# Nanobody design against UniProt Q9P4D8

Target, the protein with UniProt accession Q9P4D8: MDFMKPETVLDLGNIRDALVRMEDTIIFNFIERSQFYASPSVYKVNQFPIPNFDGSFLDWLLSQHERIHSQVRRYDAPDEVPFFPNVLEKTFLPKINYPSVLASYADEINVNKEILKIYTSEIVPGIAAGSGEQEDNLGSCAMADIECLQSLSRRIHFGRFVAEAKFISEGDKIVDLIKKRDVEGIEALITNAEVEKRILDRLLEKGRAYGTDPTLKFTQHIQSKVKPEVIVKIYKDFVIPLTKKVEVDYLLRRLEDEEDDDATQKSGGYVDRFLSSGLY

Starting nanobody, numbered sequentially along its chain: QVQLVESGGGLVQAGGSLRLSCAASGRTFRSYAMAWFRRAPGKEREFVAYIYSSGGRTEYTDSVKGRFTISRDHAKNTVSLQMNSLRPEDTAVYYCAKDWGFEETYFDHWGQGTRVTVSA

A model of the two together, with the target as the first chain:
């Protein structure tokens, strides 16, 4: 998939390959995070005296990562969605003019606050090595959390590309549903229960394979403590539903973009849009 | 709504060639990956060939590799199967199918099929 070539981005095979690779990344990141205790102090607002910041240790660390990464064009890429849009800064690097593939409002479709809430309240307790604190590893724990959150965000918000491809393919039918504001009809159109079951079955197989694959044993000291069924449950209860929410929210607004003549207005990416909106 | 119509089937002698075509209706042909399946008499439908929506990537079942070539033409909204070095075992009804599943493979639309008979 090459974001400089729009025809490669909405290709069904390229979308599926990207989603399958993001799945592998999420499983690996869960395995890495599973080495640490739940460590609730990492997520507790104002647990640590961080200068000029009101939030958790994780909130601070992730926001600093995003601020730095924005300066090297990370959030100019169409598939990157920030948790903290207000901390993004202009890039030091020459601007990349990505062709417009998504609707002009695509960067407003952002469920990262929900992802962060679900991650800290539901996912961490399900994958952590145990309850309690691991005070000598707080930084390493939070770094593992960042990898989990960023891979979850990318996978879920990739629903915007899936939604655009479905809009193009199911055009007239989706248009009628949008005009009627038929949320349930749109959700039914984008949903296939057999596909969802096959995704969950694949995750179960991968979760088992990661526990037994000799080529993945380079990090055997971090051998997975996460049961494959936990990974499947996280996808079923959170990843799939949030992806569908992203798809529905994207589709409901899709006719707004039909009034815009110039798709090139999206060429600046996330950072330029946030700078133009005055959010910085 | 997508409609798929196959053509190009017929009777051919072993070692011969045929070219099947699948015409797809609708404005969205280039968004779909497409496949050919076949069903021999008394057997279940089996996978033959797959082409990604961009047309740059293809996959084949082992028994047809090197003999069959799948291709697509976005301007004509068609998918083709060039079948060379035909064998009697290739005798089947050939079906064109559309892959809907972005997160996993799922063929949601099928053509009516075109009959290929390969005589000894």
């Amino acid at each position: 998939m090459d974001f400089m070539k729009p025809e490669t981005v909405l290709d069904l095979g390229n979308i599926r390959d990207a989603l399958v690779r993001m799945e592998d990344t999420i499983i690996f990141n869960f395995i890495e995070r599973s080495q640490f205790y739940a460590s609730p102090s990492v997520y507790k607002v104002n647990q640590f005296p961080i200068p000029n910041f009101d939030g958790s240790f994780l909130d601070w660390l992730l926001s600093q990562h995003e601020r730095i990464h924005s300066q090297v064009r990370r959030y100019d890429a169409p598939d990157e969605v920030p948790f903290f849009p207000n901390v993004l800064e202009k890039t030091f690097l020459p601007k990349i003019n990505y062709p417009s593939v998504l609707a002009s409002y695509a960067d407003e479709i952002n469920v990262n606050k929900e992802i962060l809430k679900i991650y800290t309240s539901e996912i961490v307790p399900g994958i952590a090595a145990g309850s309690g604190e691991q005070e000598d590893n707080l930084g390493s724990c939070a770094m593992a959390d960042i990898e989990c959150l960023q891979s979850l965000s990318r996978r879920i918000h990739f629903g915007r590309f899936v939604a655009e491809a479905k809009f193009i393919s199911e055009g007239d039918k989706i248009v009628d549903l949008i005009k009627k504001r038929d949320v349930e009809g749109i959700e039914a159109l984008i949903t296939n229960a057999e596909v969802e079951k096959r995704i969950l079955d694949r995750l179960l197989e991968k979760g088992r394979a990661y526990g037994t694959d000799p080529t993945l044993k380079f990090t055997q000291h971090i051998q997975s403590k996460v049961k494959p069924e936990v990974i499947v449950k996280i996808y079923k209860d959170f990843v799939i539903p949030l992806t569908k929410k992203v798809e529905v929210d994207y589709l409901l607004r899709r006719l707004e973009d039909e009034e815009d003549d110039d798709a090139t207005q999206k060429s600046g990416g996330y950072v330029d849009r946030f700078l133009s909106s005055g959010l910085y | 709504q997508v409609q798929l119509v196959e053509s190009g089937g017929g009777l051919v002698q072993a070692g011969g060639s045929l070219r099947l075509s699948c015409a797809a209706s609708g404005r969205t042909f280039r968004s779909y990956a497409m496949a050919w399946f076949r069903r021999a008499p008394g057997k279940e439908r089996e996978f033959v060939a797959y082409i990604y929506s961009s047309g740059g990537r293809t996959e084949y079942t082992d028994s047809v590799k090197g003999r069959f070539t799948i291709s697509r033409d976005h301007a004509k909204n068609t998918v083709s199967l060039q079948m060379n070095s035909l064998r009697p075992e290739d005798t089947a009804v050939y079906y064109c199918a559309k892959d809907w599943g972005f997160e996993e493979t799922y063929f949601d639309h099928w053509g009516q099929g075109t009959r290929v008979t390969v005589s000894a």

All structures and binding effects described here were predicted by computation, and none was measured.

## Candidate 1: threonine 28 to asparagine, phenylalanine 102 to leucine

Changing threonine 28 to asparagine in CDR1 and phenylalanine 102 to leucine in CDR3 was predicted to be neutral, leaving the design as poor as before. Neither version settled reliably on the target, so there were no contacts to compare. The starting sequence remained the parent.

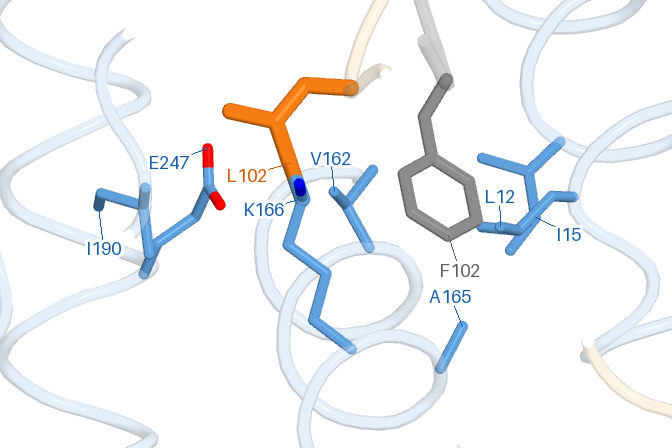
Phenylalanine 102 to leucine, with the old side chain gray, the new one orange, and target residues including Leu12, Val162 and Lys166 blue. Only one of the repeated predictions is pictured each time, with dashes for its possible hydrogen bonds; the text counts only contacts that most of the models share.

## Candidate 2: arginine 27 to phenylalanine, threonine 105 to valine

Arginine 27 to phenylalanine, together with threonine 105 to valine, was predicted to be helpful. The nanobody now took up a defined position, with Val105 in CDR3 resting against target Arg16 and hydrogen bonding through its backbone to target Arg198. Phe27 in CDR1 made no lasting contact, so any contribution from it was probably indirect. Both changes were carried forward.

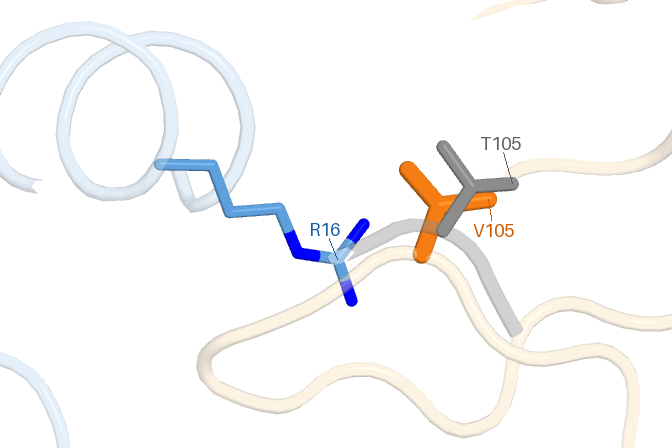
Threonine 105 to valine, beside target Arg16.

## Candidate 3: serine 53 to phenylalanine, tyrosine 106 to isoleucine

The pairing of serine 53 to phenylalanine with tyrosine 106 to isoleucine was predicted to be harmful. In the parent, Tyr106 in CDR3 lay against target Asn192, Glu194 and Val195, while Ser53 in CDR2 had no regular partner. The candidate could no longer be placed with confidence. Either losing the tyrosine ring or adding bulk in CDR2 could have been responsible, and neither change was kept.

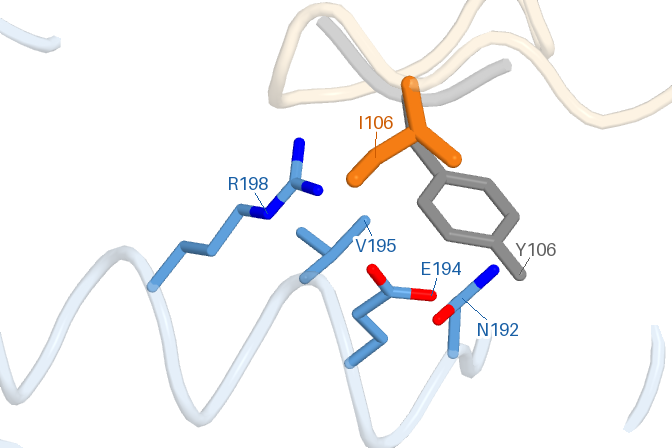
Tyrosine 106 to isoleucine, with target Asn192, Glu194, Val195 and Arg198.

## Candidate 4: glycine 56 to serine, valine 105 to threonine

Changing glycine 56 to serine and valine 105 to threonine was predicted to be very helpful. Thr105 kept the backbone bond to target Arg198 and hydrogen bonded to target Arg16, which valine had only leaned against. Threonine is about valine's size, but its hydroxyl plausibly suited these polar surroundings better. Ser56 in CDR2, like the glycine, had no stable contact.

Elsewhere, the binder's Gly101 backbone gained a bond to target Arg16, and its Tyr52 and Phe102 met target Leu12, although Phe102 left target Val162 and Ile190. This candidate became the parent.

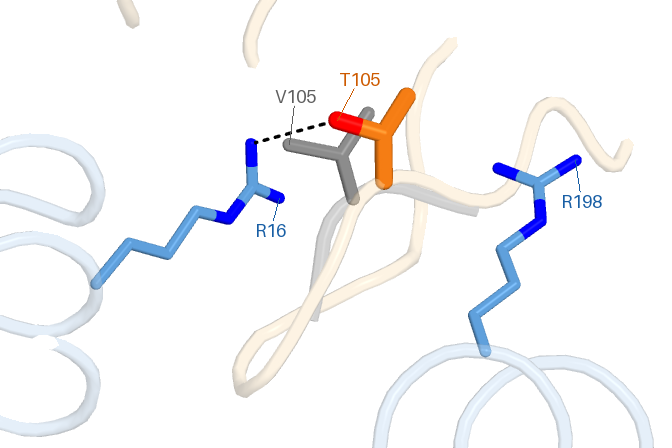
Valine 105 to threonine, with target Arg16 and Arg198.

## Candidate 5: threonine 28 to lysine, serine 31 to methionine, alanine 33 to glycine

Three CDR1 changes, threonine 28 to lysine, serine 31 to methionine and alanine 33 to glycine, were predicted to be harmless. Where Thr28 had grazed target Ser169, Lys28 packed against it and bonded to the target's Ile168 backbone. Met31 kept serine's contact with target Ser169 and added Ile168 and Leu275, while Gly33 still only brushed target Leu12. The binder's Phe102 lost its backbone bond to target Arg16, perhaps offsetting these gains. The parent was retained.

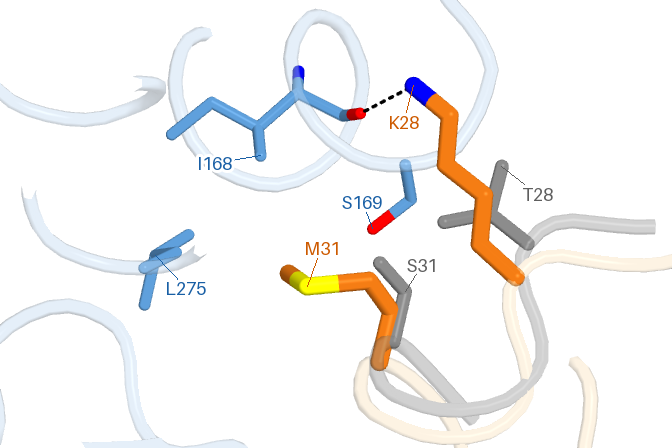
Serine 31 to methionine and threonine 28 to lysine, with target Ile168, Ser169 and Leu275.

## Candidate 6: alanine 33 to glycine, glutamate 104 to aspartate

Alanine 33 to glycine with glutamate 104 to aspartate was predicted to make little difference. In CDR3, the shorter Asp104 preserved the salt bridge to target Arg202 but gave up glutamate's packing against target Arg198. Gly33 stayed at the fringe of target Leu12. The surviving charge pair may explain the tolerance, and the parent stood.

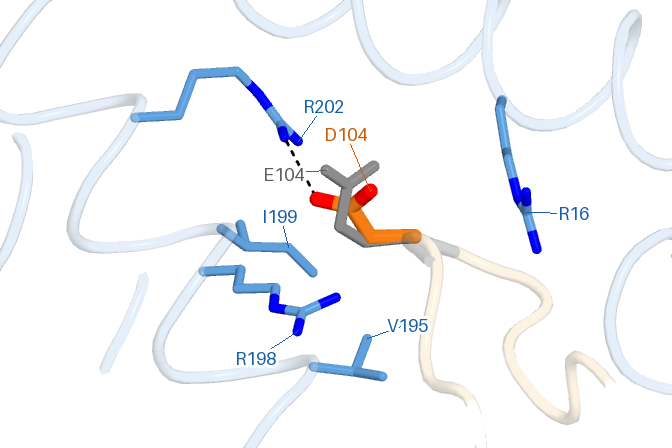
Glutamate 104 to aspartate, near target Arg16, Arg198 and Arg202.

## Candidate 7: threonine 105 to tyrosine

On its own, threonine 105 to tyrosine was predicted to be very harmful. Thr105 had bonded to both Arg16 and Arg198 of the target, whereas the tyrosine version found no dependable placement. A large ring probably could not fit where the small residue had linked two target helices. Threonine stayed.

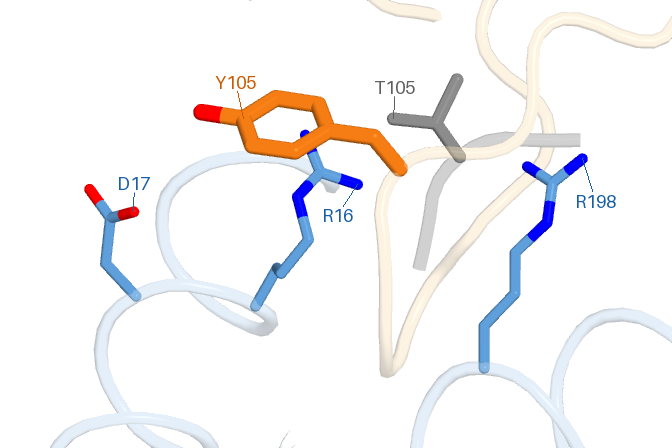
Threonine 105 to tyrosine, with target Arg16, Asp17 and Arg198.

## Candidate 8: threonine 28 to lysine, alanine 33 to glycine

Combining threonine 28 to lysine with alanine 33 to glycine was predicted to be harmful. Lys28 again reached the target's Ile168 backbone, but Gly33 lost the faint contact with target Leu12. In CDR2, Tyr50 lost its hydrogen bond to target Arg16 and Tyr52 came away from Leu12. Candidate 5 differed only in having Met31, which suggested that methionine's extra packing had compensated there. The pair was set aside.

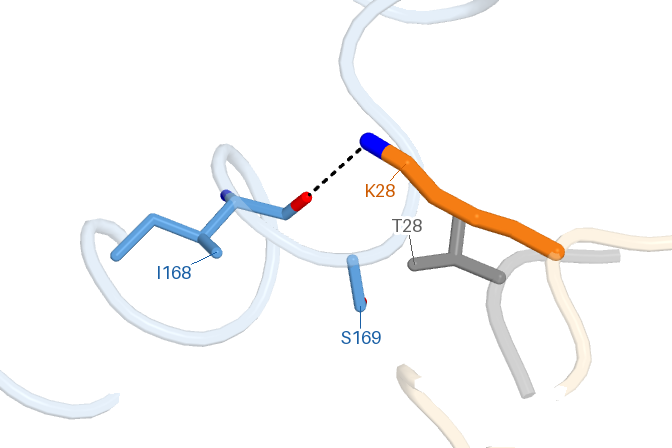
Threonine 28 to lysine, beside target Ile168 and Ser169.

## Candidate 9: threonine 28 to lysine, alanine 33 to glycine, glutamate 104 to aspartate

Together, threonine 28 to lysine, alanine 33 to glycine and glutamate 104 to aspartate were predicted to be helpful. Lys28 lay against target Ser169 and bonded to the target's Ile168 backbone and Ser267, while Gly33 had no persistent contact. Asp104 formed salt bridges with both target Arg198 and Arg202, where glutamate had bridged only Arg202, and added a backbone bond to target Arg16.

Leaving out Lys28 (candidate 6) or Asp104 (candidate 8) had given no gain, so the benefit appeared to depend on the combination. All three changes entered the parent.

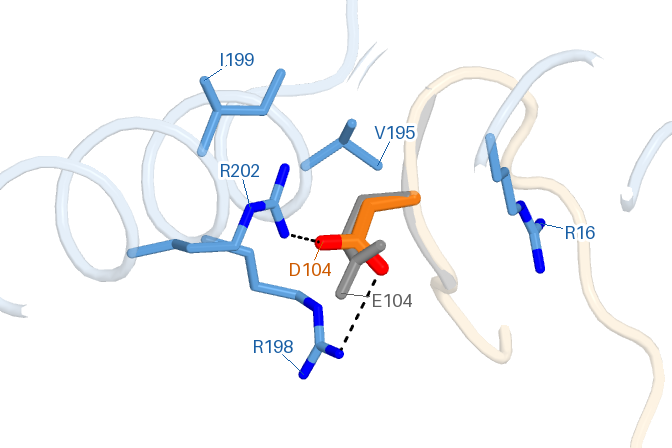
Glutamate 104 to aspartate, among target Arg16, Val195, Arg198, Ile199 and Arg202.

## Candidate 10: serine 31 to methionine, serine 56 to glycine, aspartate 104 to glutamate

Serine 31 to methionine, serine 56 to glycine and aspartate 104 to glutamate were predicted to be harmless as a set. Glu104 lost the salt bridge to target Arg198 and the backbone bond to target Arg16, and Gly56 remained without a partner. Met31 again added target Ile168 and Leu275, hydrophobic contacts that may have balanced the loss. The parent was unchanged.

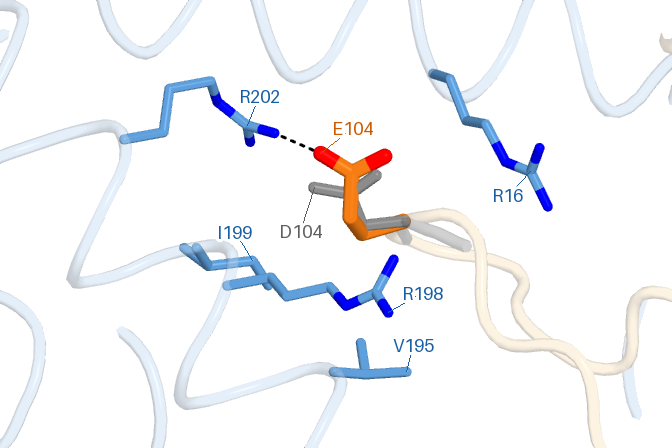
Aspartate 104 to glutamate, near target Arg16, Arg198 and Arg202.

## Candidate 11: tyrosine 50 to tryptophan, tyrosine 52 to valine

In CDR2, tyrosine 50 to tryptophan plus tyrosine 52 to valine was predicted to be harmless. Trp50 only skimmed target Gly13 and Arg16, without tyrosine's hydrogen bond. Val52 held on to target Leu12 and exchanged Gly13 for Asp11. New contacts from binder Lys28 and Arg30 to target Ser277 and Gly278 may have made up the difference. Neither change was adopted.

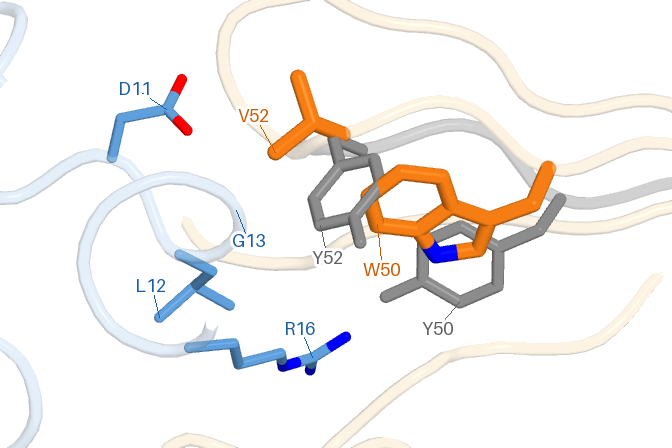
Tyrosine 52 to valine and tyrosine 50 to tryptophan, with target Asp11, Leu12, Gly13 and Arg16.

## Candidate 12: serine 56 to glycine, aspartate 104 to glutamate, histidine 109 to tyrosine

Changing serine 56 to glycine, aspartate 104 to glutamate and histidine 109 to tyrosine was predicted to be harmful. Glu104 shifted onto target Val195 and Ile199 and no longer bridged Arg198. Neither Gly56 nor Tyr109, in CDR3, engaged the target, and binder Tyr50 and Gly101 lost their bonds to target Arg16. As in candidate 8, glutamate without Met31 may have suited this CDR1 poorly, though Tyr109 could also have contributed. The parent was kept.

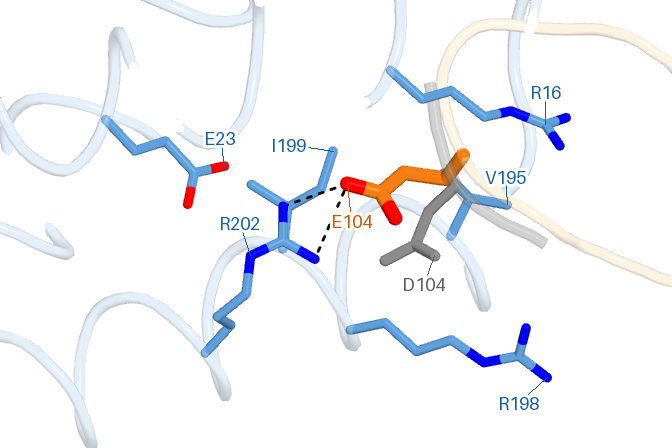
Aspartate 104 to glutamate, with target residues including Val195, Arg198, Ile199 and Arg202.

## Candidate 13: tyrosine 52 to tryptophan

The single change of tyrosine 52 to tryptophan was predicted to be harmful. Trp52 covered target Leu12 and Gly13 as tyrosine had, but the binder's nearby Tyr50 lost its bond to target Arg16. Since candidate 11 had tolerated that loss, the contacts did not fully explain the result, and the larger ring may have disturbed the local fit. Tyrosine was retained.

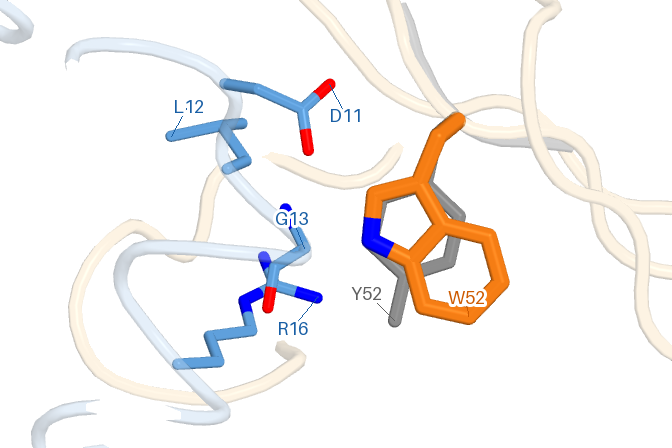
Tyrosine 52 to tryptophan, with target Asp11, Leu12, Gly13 and Arg16.

## Candidate 14: serine 56 to glycine

Serine 56 to glycine alone was predicted to be harmless. Neither residue held a target contact, which suggested that Thr105 had supplied most of the gain in candidate 4. The parent kept its serine.

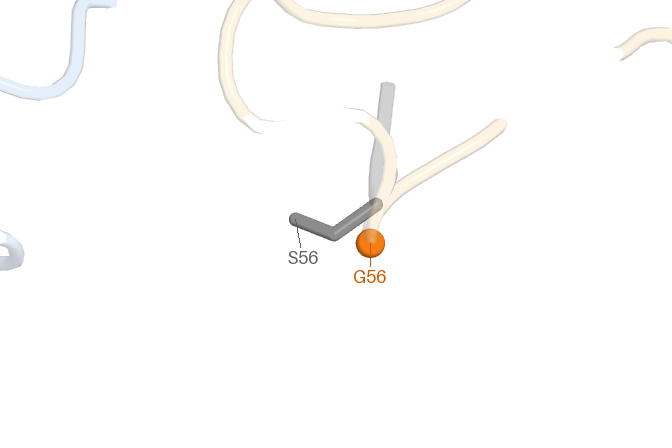
Serine 56 to glycine, with no target residue near enough to draw.

## The final design and what the target favored

Candidate 9 was the best overall, predicted to be far better than the start, with moderate confidence in its interface. It carried arginine 27 to phenylalanine, threonine 28 to lysine, alanine 33 to glycine, glycine 56 to serine and glutamate 104 to aspartate.

Final sequence: QVQLVESGGGLVQAGGSLRLSCAASGFKFRSYGMAWFRRAPGKEREFVAYIYSSGSRTEYTDSVKGRFTISRDHAKNTVSLQMNSLRPEDTAVYYCAKDWGFEDTYFDHWGQGTRVTVSA

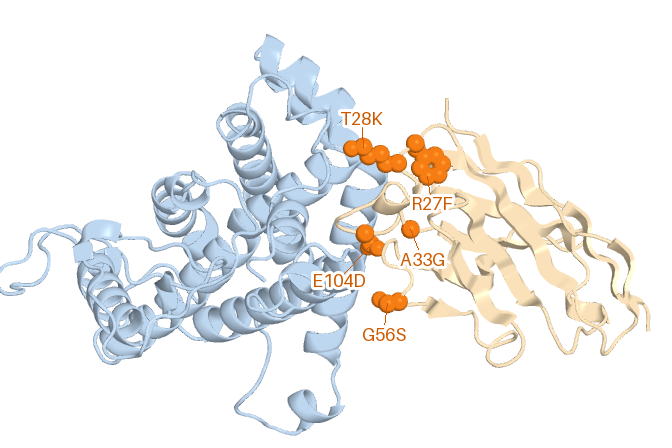
The final complex, with the target pale blue, the binder pale orange and side chains that differ from the start as orange spheres.

The predictions favored an acidic CDR3 facing the target's basic helices. Binder Asp99 paired with target Arg16, Glu103 with Lys166 (despite lying near target Glu247), and Asp104 with Arg198 and Arg202. Target Arg16 was the hub, also bonding to binder Tyr50 and the backbones of residues 101, 102 and 104. At binder position 105, small, polar threonine did best, although only its backbone bond to target Arg198 persisted in the final model.

Aromatic binder residues surrounded these charges, with Phe102 against target Leu12 and Ala165, Tyr52 over Leu12 and Gly13, and Trp100 and Tyr106 at Asn192. In CDR1, Lys28, Ser31 and Tyr32 gathered around target Ser169, and the lysine was favored only alongside Asp104, in a design that also had Gly33.

The predictions argued against tyrosine at binder position 105, tryptophan at 52, and Phe53 combined with Ile106, while position 56 accepted either serine or glycine.